The target is a putative venom protein from scorpions (Scorpiones).

Target sequence: MKTFISIVVLISIAGTLAQKKTECQESREKALKSNARIKAIIPVCDTNGDYAGLQCHEGSKFCSCWRKDGTPITQPSGKIKACECHRQKDESSKKGLIGAFIPQCAEDGKFHKKQCWGSTGHCWCADPETGKNTTQRVRGKLSC

Starting binder, a minibinder: MSYKELKEIVRRVFRENGKYSKEEELVKLIFKELGIKYTLSNFNLILFIKAIIKEVIEEEAKQ

The two are predicted to dock like this:
């Protein structure tokens, strides 16, 4: 009985004290230690240990947007500076719902100032940083 | 190796081989020049080199 309790406690303590590195953290550590002539990307992880949206090739202008699981969702671009729009677009597209709203993203990866929901014919103005509506949804003429 | 050094390798390979080659062929030639295996484990490097090839092509077209 004491041996079982000690083993369970050690396993539980080892489980909680064992390194809880995420795939992003492991990939980043491996990239930093690598002797490769070219390090394509040294992954950036967010505060939760998932892959950050914006991933850049050091020393270049090229960045791309990635899912939290590390899958690229844009090609490398010299113009992309933000990824929240691309992440929301990818999330909406993956659901596969016909007529669902899909955000429109600008060349820099921010939200396009004008957003339209094709299935409803409604458009609105949006904050480029957050994608949140700054006007009501309208059918018809709209200038942002 | 720096981005600038890599881009110059890409430019040289393009000038020597690439005016008539598809992008995938140029990527393979660049990997051969670098001594790196062209495999799926290098997917992010493949994407990066493709982006550099496109930039080089645009620059060469302006000359």
């Amino acid at each position: 009985m004491k041996t079982f309790i000690s083993i369970v406690v050690l396993i539980s303590i080892a489980g909680t004290l064992a390194q809880k590195k995420t795939e992003c953290q492991e990939s980043r550590e491996k990239a930093l230690k690598s002797n490769a002539r070219i390090k394509a990307i040294i992954p950036v992880c967010d505060t939760n240990g998932d892959y950050a949206g914006l991933q850049c090739h050091e020393g270049s202008k090229f960045c791309s947007c990635w899912r939290k699981d590390g899958t690229p969702i844009t090609q490398p671009s010299g113009k992309i500076k933000a990824c929240e729009c691309h992440r929301q677009k990818d999330e909406s597209s993956k659901k596969g719902l016909i007529g669902a709203f899909i955000p429109q993203c600008a060349e820099d990866g921010k939200f396009h100032k004008k957003q339209c929901w094709g299935s409803t014919g409604h458009c609105w103005c949006a904050d480029p940083e957050t994608g949140k509506n700054t006007t009501q949804r309208v059918r018809g003429k709209l200038s942002c | 190796m720096s981005y600038k050094e890599l881009k110059e390798i890409v430019r040289r390979v393009f000038r020597e081989n690439g005016k008539y080659s598809k992008e995938e062929e140029l990527v393979k030639l660049i990997f051969k020049e670098l001594g790196i295996k062209y495999t799926l484990s290098n997917f992010n490097l493949i994407l990066f080199i493709k982006a550099i090839i496109k930039e080089v092509i645009e620059e060469e077209a302006k000359q």

Every structure and binding outcome here comes from computation rather than experiment.

## Mutant 1: positions 3, 36, 44 and 55

The binder mutations Tyr3→Ile, Ile36→Met, Asn44→Gln and Glu55→Asp together greatly weaken predicted affinity for the target. In the starting design, Tyr3 of helix 1 lies against the target's Gly59, Ser60 and Phe62, while loop residue Ile36 only grazes target Ile38. On helix 3, Asn44 touches target Trp66, and Glu55 forms a salt bridge with target Lys61 while resting on Phe62. The mutant has no reliable modelled pose, and no single mutation can be blamed. The starting design is the current lead.

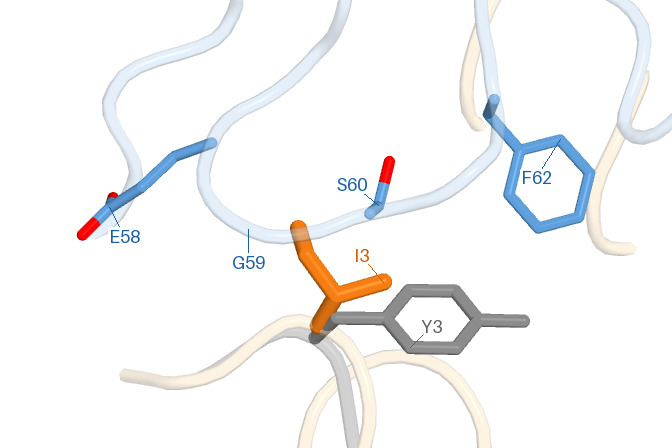
Tyr3→Ile beside target Gly59, Ser60 and Phe62, with the old side chain in gray, the new one in orange and target residues in blue. Throughout, dashed lines are the polar contacts of just the one model drawn; the discussion ignores those that don't recur across predictions.

## Mutant 2: position 55

With Glu55→Lys, predicted binding weakens sharply. The binder's glutamate pairs with target Lys61, and the mutation replaces that negative charge with a positive one. Repulsion between the lysines may be why no convincing complex emerges.

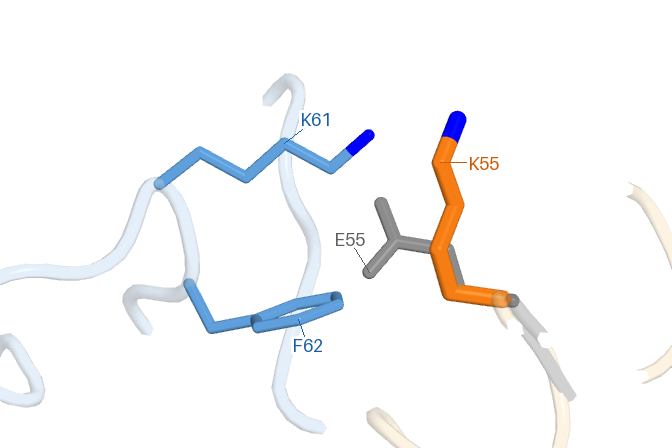
Glu55→Lys, overlaid on the earlier design's pose, with target Lys61 and Phe62.

## Mutant 3: position 47

With Leu47→Tyr, the binder's modelled association with the target seems to deteriorate. Leu47, on helix 3, sits against target Pro76, and tyrosine keeps that contact, so the contacts alone do not explain the decline. The larger, more polar side chain may fit the proline less comfortably.

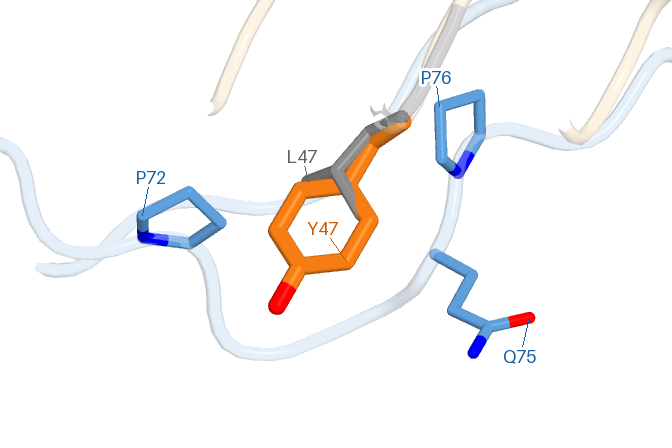
Leu47→Tyr near target Pro72, Gln75 and Pro76.

## Mutant 4: position 6

Leu6→Met severely weakens predicted affinity. The binder's Leu6, in helix 1, makes a hydrophobic contact with target Ile38, and with methionine the binder cannot be placed reliably. Methionine is also hydrophobic, but longer and more flexible, so it may support this contact, or the binder's own fold, less well.

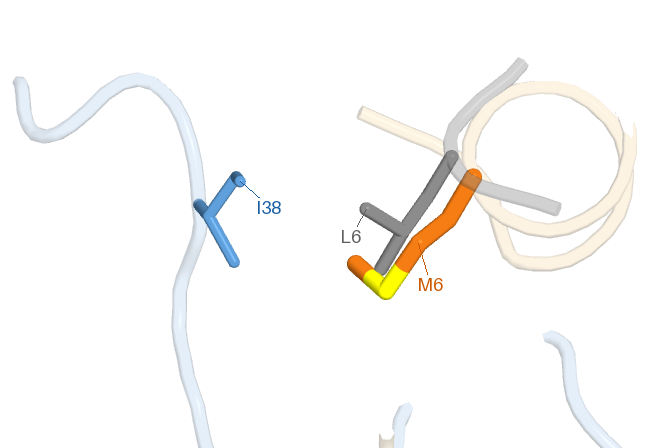
Leu6→Met next to target Ile38.

## Mutant 5: positions 1, 3, 48 and 55

With Met1→Arg, Tyr3→Gln, Phe48→Tyr and Glu55→Met, computed binding falls steeply. In the current lead, Met1 hydrogen-bonds backbone to backbone with target Arg37 and lies against Arg37 and Ile38. Phe48, on helix 3, nestles among target His57, Ser60 and Phe62. The mutations put a positive charge near Arg37, remove the ring at position 3, add a hydroxyl at 48 and take away the partner of Lys61. Any of these could contribute to the lack of a dependable pose.

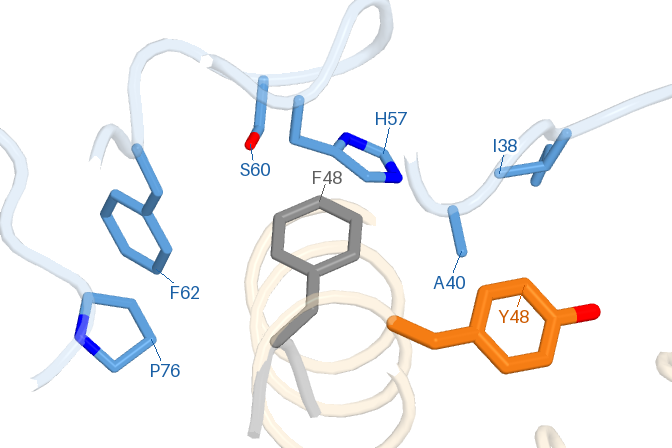
Phe48→Tyr among target Ile38, Ala40, His57, Ser60, Phe62 and Pro76.

## Mutant 6: position 47

With Leu47→Ile, the predicted association deteriorates badly. Leucine's contact with target Pro76 gives way to a model with no trustworthy pose. Isoleucine has the same size but branches closer to the backbone, which suits a helix less well. Together with the tyrosine result, this suggests that shape matters here as well as hydrophobicity.

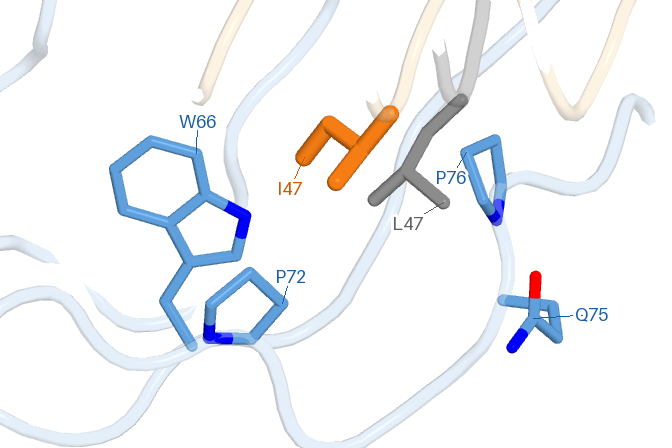
Leu47→Ile near target Trp66, Pro72, Gln75 and Pro76.

## Mutant 7: position 1

Met1→Phe greatly lowers predicted affinity. The binder's first residue lies along target Arg37 and Ile38, but the mutant finds no settled position. Phenylalanine could in principle make the same backbone hydrogen bond, so the trouble may be a rigid ring that fits this loop less well than flexible methionine.

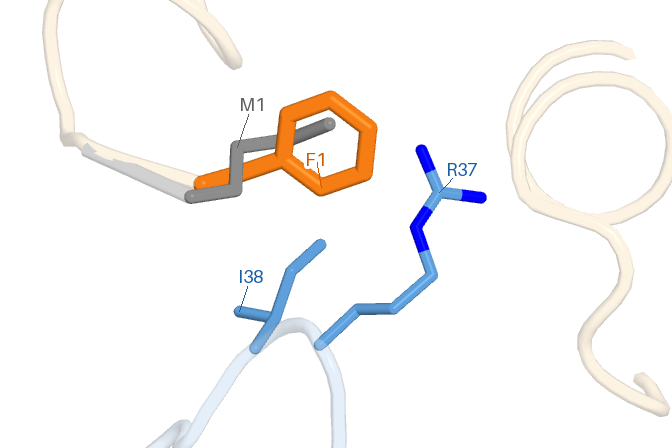
Met1→Phe, overlaid on the earlier design's pose, with target Arg37 and Ile38.

## Mutant 8: positions 1, 45, 47 and 55

With Met1→His, Leu45→Ala, Leu47→Phe and Glu55→Asp, modelled binding weakens drastically. The binder's Leu45, on helix 3, covers target Ile38 and Ala40, and alanine offers far less hydrophobic surface. Rings also replace the side chains facing Arg37 and Pro76, while aspartate shortens the reach toward Lys61. No credible pose results, and the individual effects cannot be separated.

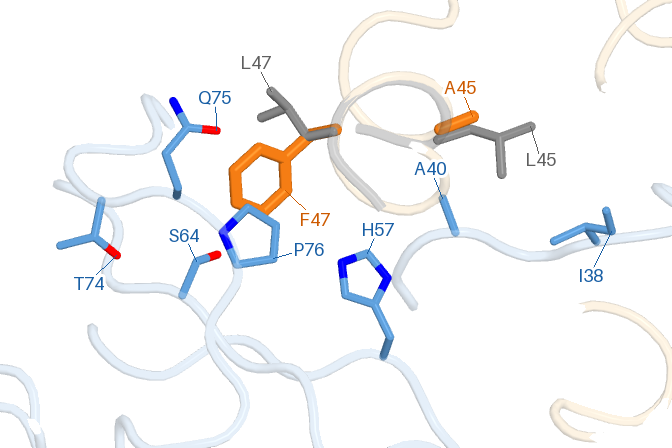
Leu47→Phe and Leu45→Ala, overlaid on the earlier design's pose, near target Ile38, Ala40, His57 and Pro76.

## Mutant 9: position 48

With Phe48→Trp, the computed association seems to deteriorate severely. The binder's phenylalanine sits among target His57, Ser60 and Phe62, whereas the tryptophan mutant cannot be positioned with confidence. The site probably lacks room for the larger double ring.

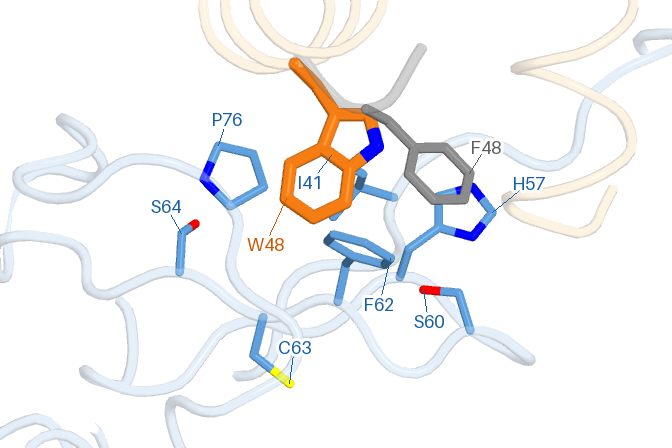
Phe48→Trp among target Ile41, His57, Ser60, Phe62 and Pro76.

## Mutant 10: positions 1, 34, 43 and 47

Met1→Phe, Leu34→Asn, Phe43→Trp and Leu47→Tyr together weaken predicted affinity by a wide margin. In the current lead, Leu34 of helix 2 hydrogen-bonds through its backbone to target Arg37 and touches Ile38, a hydrophobic contact that asparagine is ill suited to keep. Phe43, on helix 3, just brushes target Pro72. The mutant's pose is unresolved, but Met1→Phe does that alone, so little can be learned about positions 34 and 43. The starting design remains the current lead.

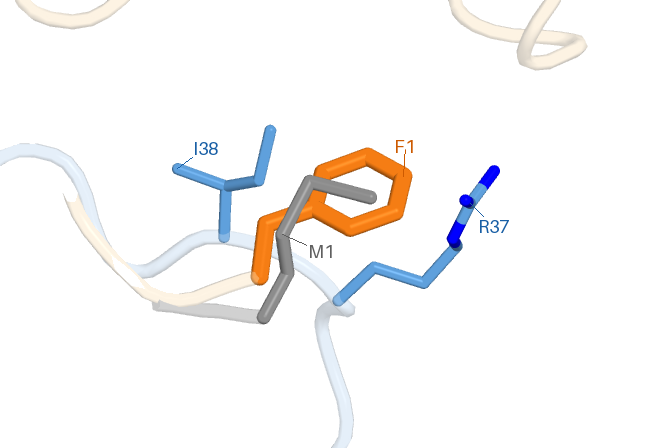
Met1→Phe, superimposed on the earlier design's pose, beside target Arg37 and Ile38.

## Mutant 11: position 54

With Lys54→Glu, predicted binding improves. Neither side chain at this helix 3 position touches the target consistently, yet the interface shifts. The binder's Met1 gains a backbone hydrogen bond with target Lys39, and Asn44 now hydrogen-bonds to the backbone of target Gly70 and touches Pro72. Meanwhile Met1 no longer rests against Arg37, Tyr3 leaves Phe62, and Leu6 leaves Ile38.

The effect appears to be indirect. A more negative binder may suit a site bearing Arg37, Lys39 and Lys61, or the glutamate may subtly alter helix 3. This mutant becomes the current lead.

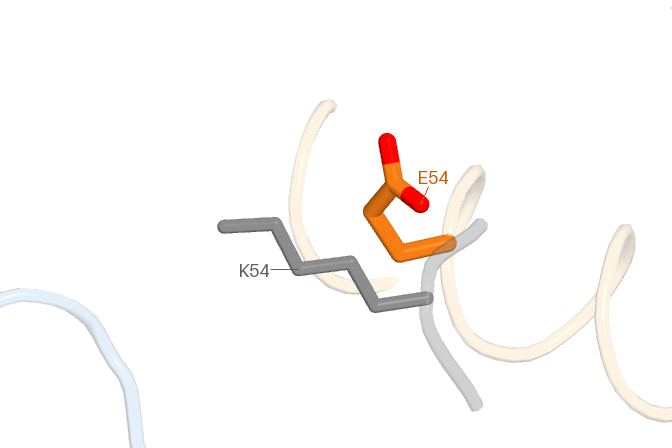
Lys54→Glu, with no target residue close enough to be drawn.

## Mutant 12: position 55

With Glu55→Leu, the modelled association seems to deteriorate. Leucine still rests on target Phe62 but cannot form the salt bridge with Lys61, and the binder's Asn44 loses its contacts with Gly70 and Pro72. Glutamate probably suits this spot because its methylene groups meet the aromatic ring while its charged tip reaches the lysine. The current lead keeps Glu55.

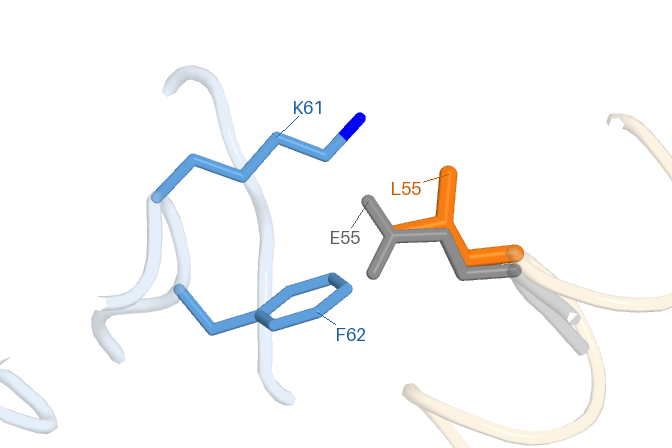
Glu55→Leu beside target Lys61 and Phe62.

## Mutant 13: position 44

Asn44→Val improves predicted affinity for the target. Valine keeps the contact with target Trp66 but gives up Pro72 and the hydrogen bond to Gly70. Elsewhere, the binder's Leu45 gains contact with target Ile38 as Leu34 loses it, and the salt bridge between Glu55 and Lys61 disappears.

A nonpolar side chain against tryptophan may compensate for these losses, though the contacts do not fully explain the gain. The salt bridge is evidently not indispensable. This mutant, carrying Glu54 and Val44, becomes the current lead.

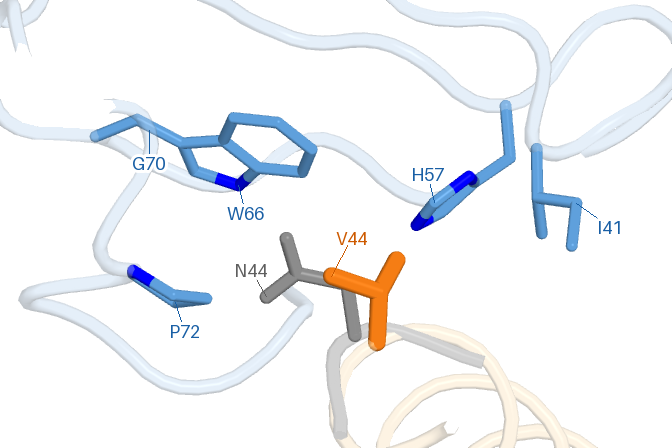
Asn44→Val near target Ile41, His57, Trp66, Gly70 and Pro72.

## Mutant 14: position 3

With Tyr3→Lys, computed binding weakens dramatically. The binder's tyrosine lies over target Gly59 and Ser60, small residues that let a flat ring approach the backbone. Lysine lacks that broad face and adds positive charge near a loop containing Lys61, either of which might explain why no reliable pose is found. Tyr3 stays.

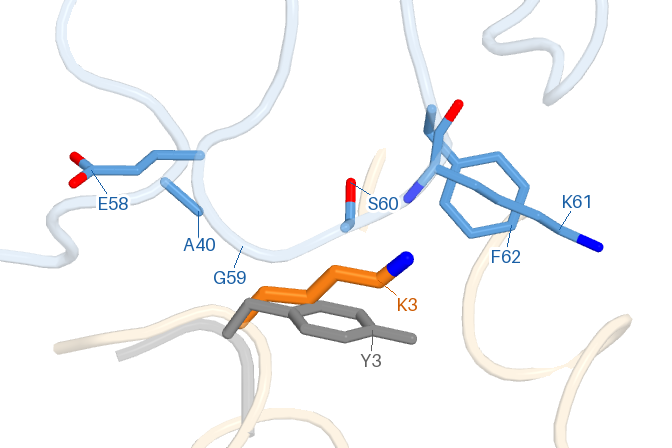
Tyr3→Lys, overlaid on the earlier design's pose, near target Glu58, Gly59, Ser60, Lys61 and Phe62.

## Mutant 15: position 62

With Lys62→Asn, the predicted association seems to hold. This binder residue sits near the end of helix 3 and makes no lasting contact with the target before or after. Removing a positive charge therefore does not help everywhere, and the current lead is unchanged.

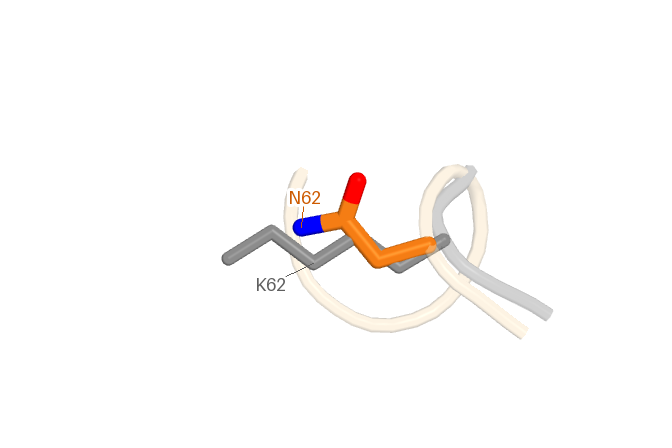
The binder's Lys62→Asn, with no target residue near enough to appear.

## Mutant 16: positions 43, 44, 48 and 50

Phe43→Ile, Val44→Asn, Phe48→Leu and Lys50→Gly together improve predicted affinity. All lie on the binder's helix 3. Ile43 touches target Pro72, as phenylalanine does in the current lead. The restored Asn44 rests against target Trp66 and hydrogen-bonds both to it and to the backbone of Gly70. Leu48 keeps phenylalanine's contacts with target Ala40, Ile41, His57 and Phe62, losing Ser60. Position 50 has no persistent target contact with either residue.

Elsewhere, Leu34 returns to Ile38 and Glu55 regains its salt bridge with Lys61. Smaller side chains may let the helix settle so that Asn44 bonds more favorably, but no mutation can be credited alone. This mutant becomes the current lead.

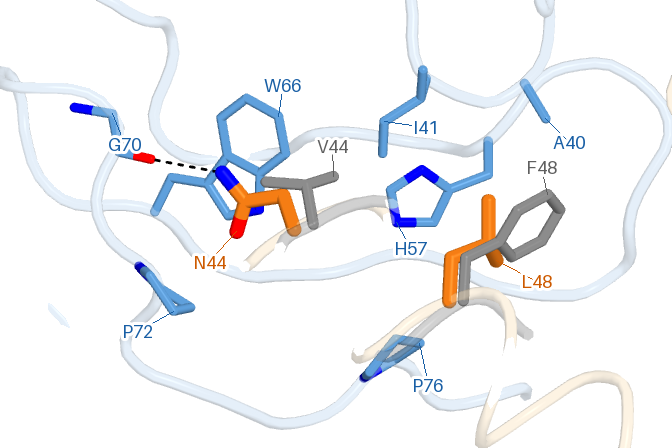
Phe48→Leu and Val44→Asn among target Ala40, Ile41, His57, Trp66, Gly70, Pro72 and Pro76.

## The final design

Mutant 16 is the best design overall, with a confidently modelled interface and far better predicted binding than the start. It carries Phe43→Ile, Phe48→Leu, Lys50→Gly and Lys54→Glu, with position 44 back at its original asparagine.

Final sequence: MSYKELKEIVRRVFRENGKYSKEEELVKLIFKELGIKYTLSNINLILLIGAIIEEVIEEEAKQ

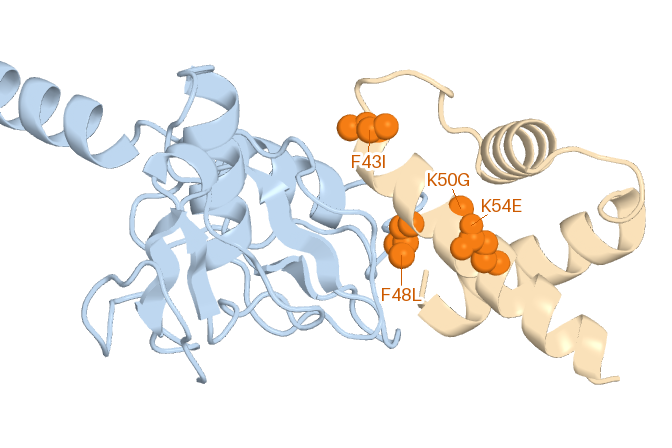
The final complex, with the target in pale blue, the binder in pale orange and side chains that differ from the start as orange spheres.

## What this target wants from a binder

The predictions favor an interface built around the binder's helix 3, with mostly aliphatic side chains facing the target's loops. Ile43 meets Pro72, Leu45 covers Ile38 and Ile41, Leu47 spans Pro72 and Pro76, and Ala51 lies against Phe62 and Pro76. Position 48 needs a hydrophobic residue of moderate size among Ala40, Ile41, His57 and Phe62, with leucine in the best design.

Position 44 takes a compact side chain against target Trp66, either valine or an asparagine able to hydrogen-bond to Trp66 and Gly70. Glutamate is favored at 55, beside Lys61 and Phe62, and at 54, where it seems to act indirectly.

Outside helix 3, the models favor Met1, whose backbone bonds to target Ala36, Arg37 and Lys39 and which joins Leu34 against Ile38. They also favor the ring of Tyr3 over Ala40, Gly59 and Ser60.

The predictions argue against bulky rings at binder positions 1 and 47, tryptophan at 48, lysine at 3 or 55, and leucine at 55. Even the conservative-looking Leu6→Met and Leu47→Ile carry a large predicted cost in the starting design, so side-chain shape deserves as much attention as chemical class.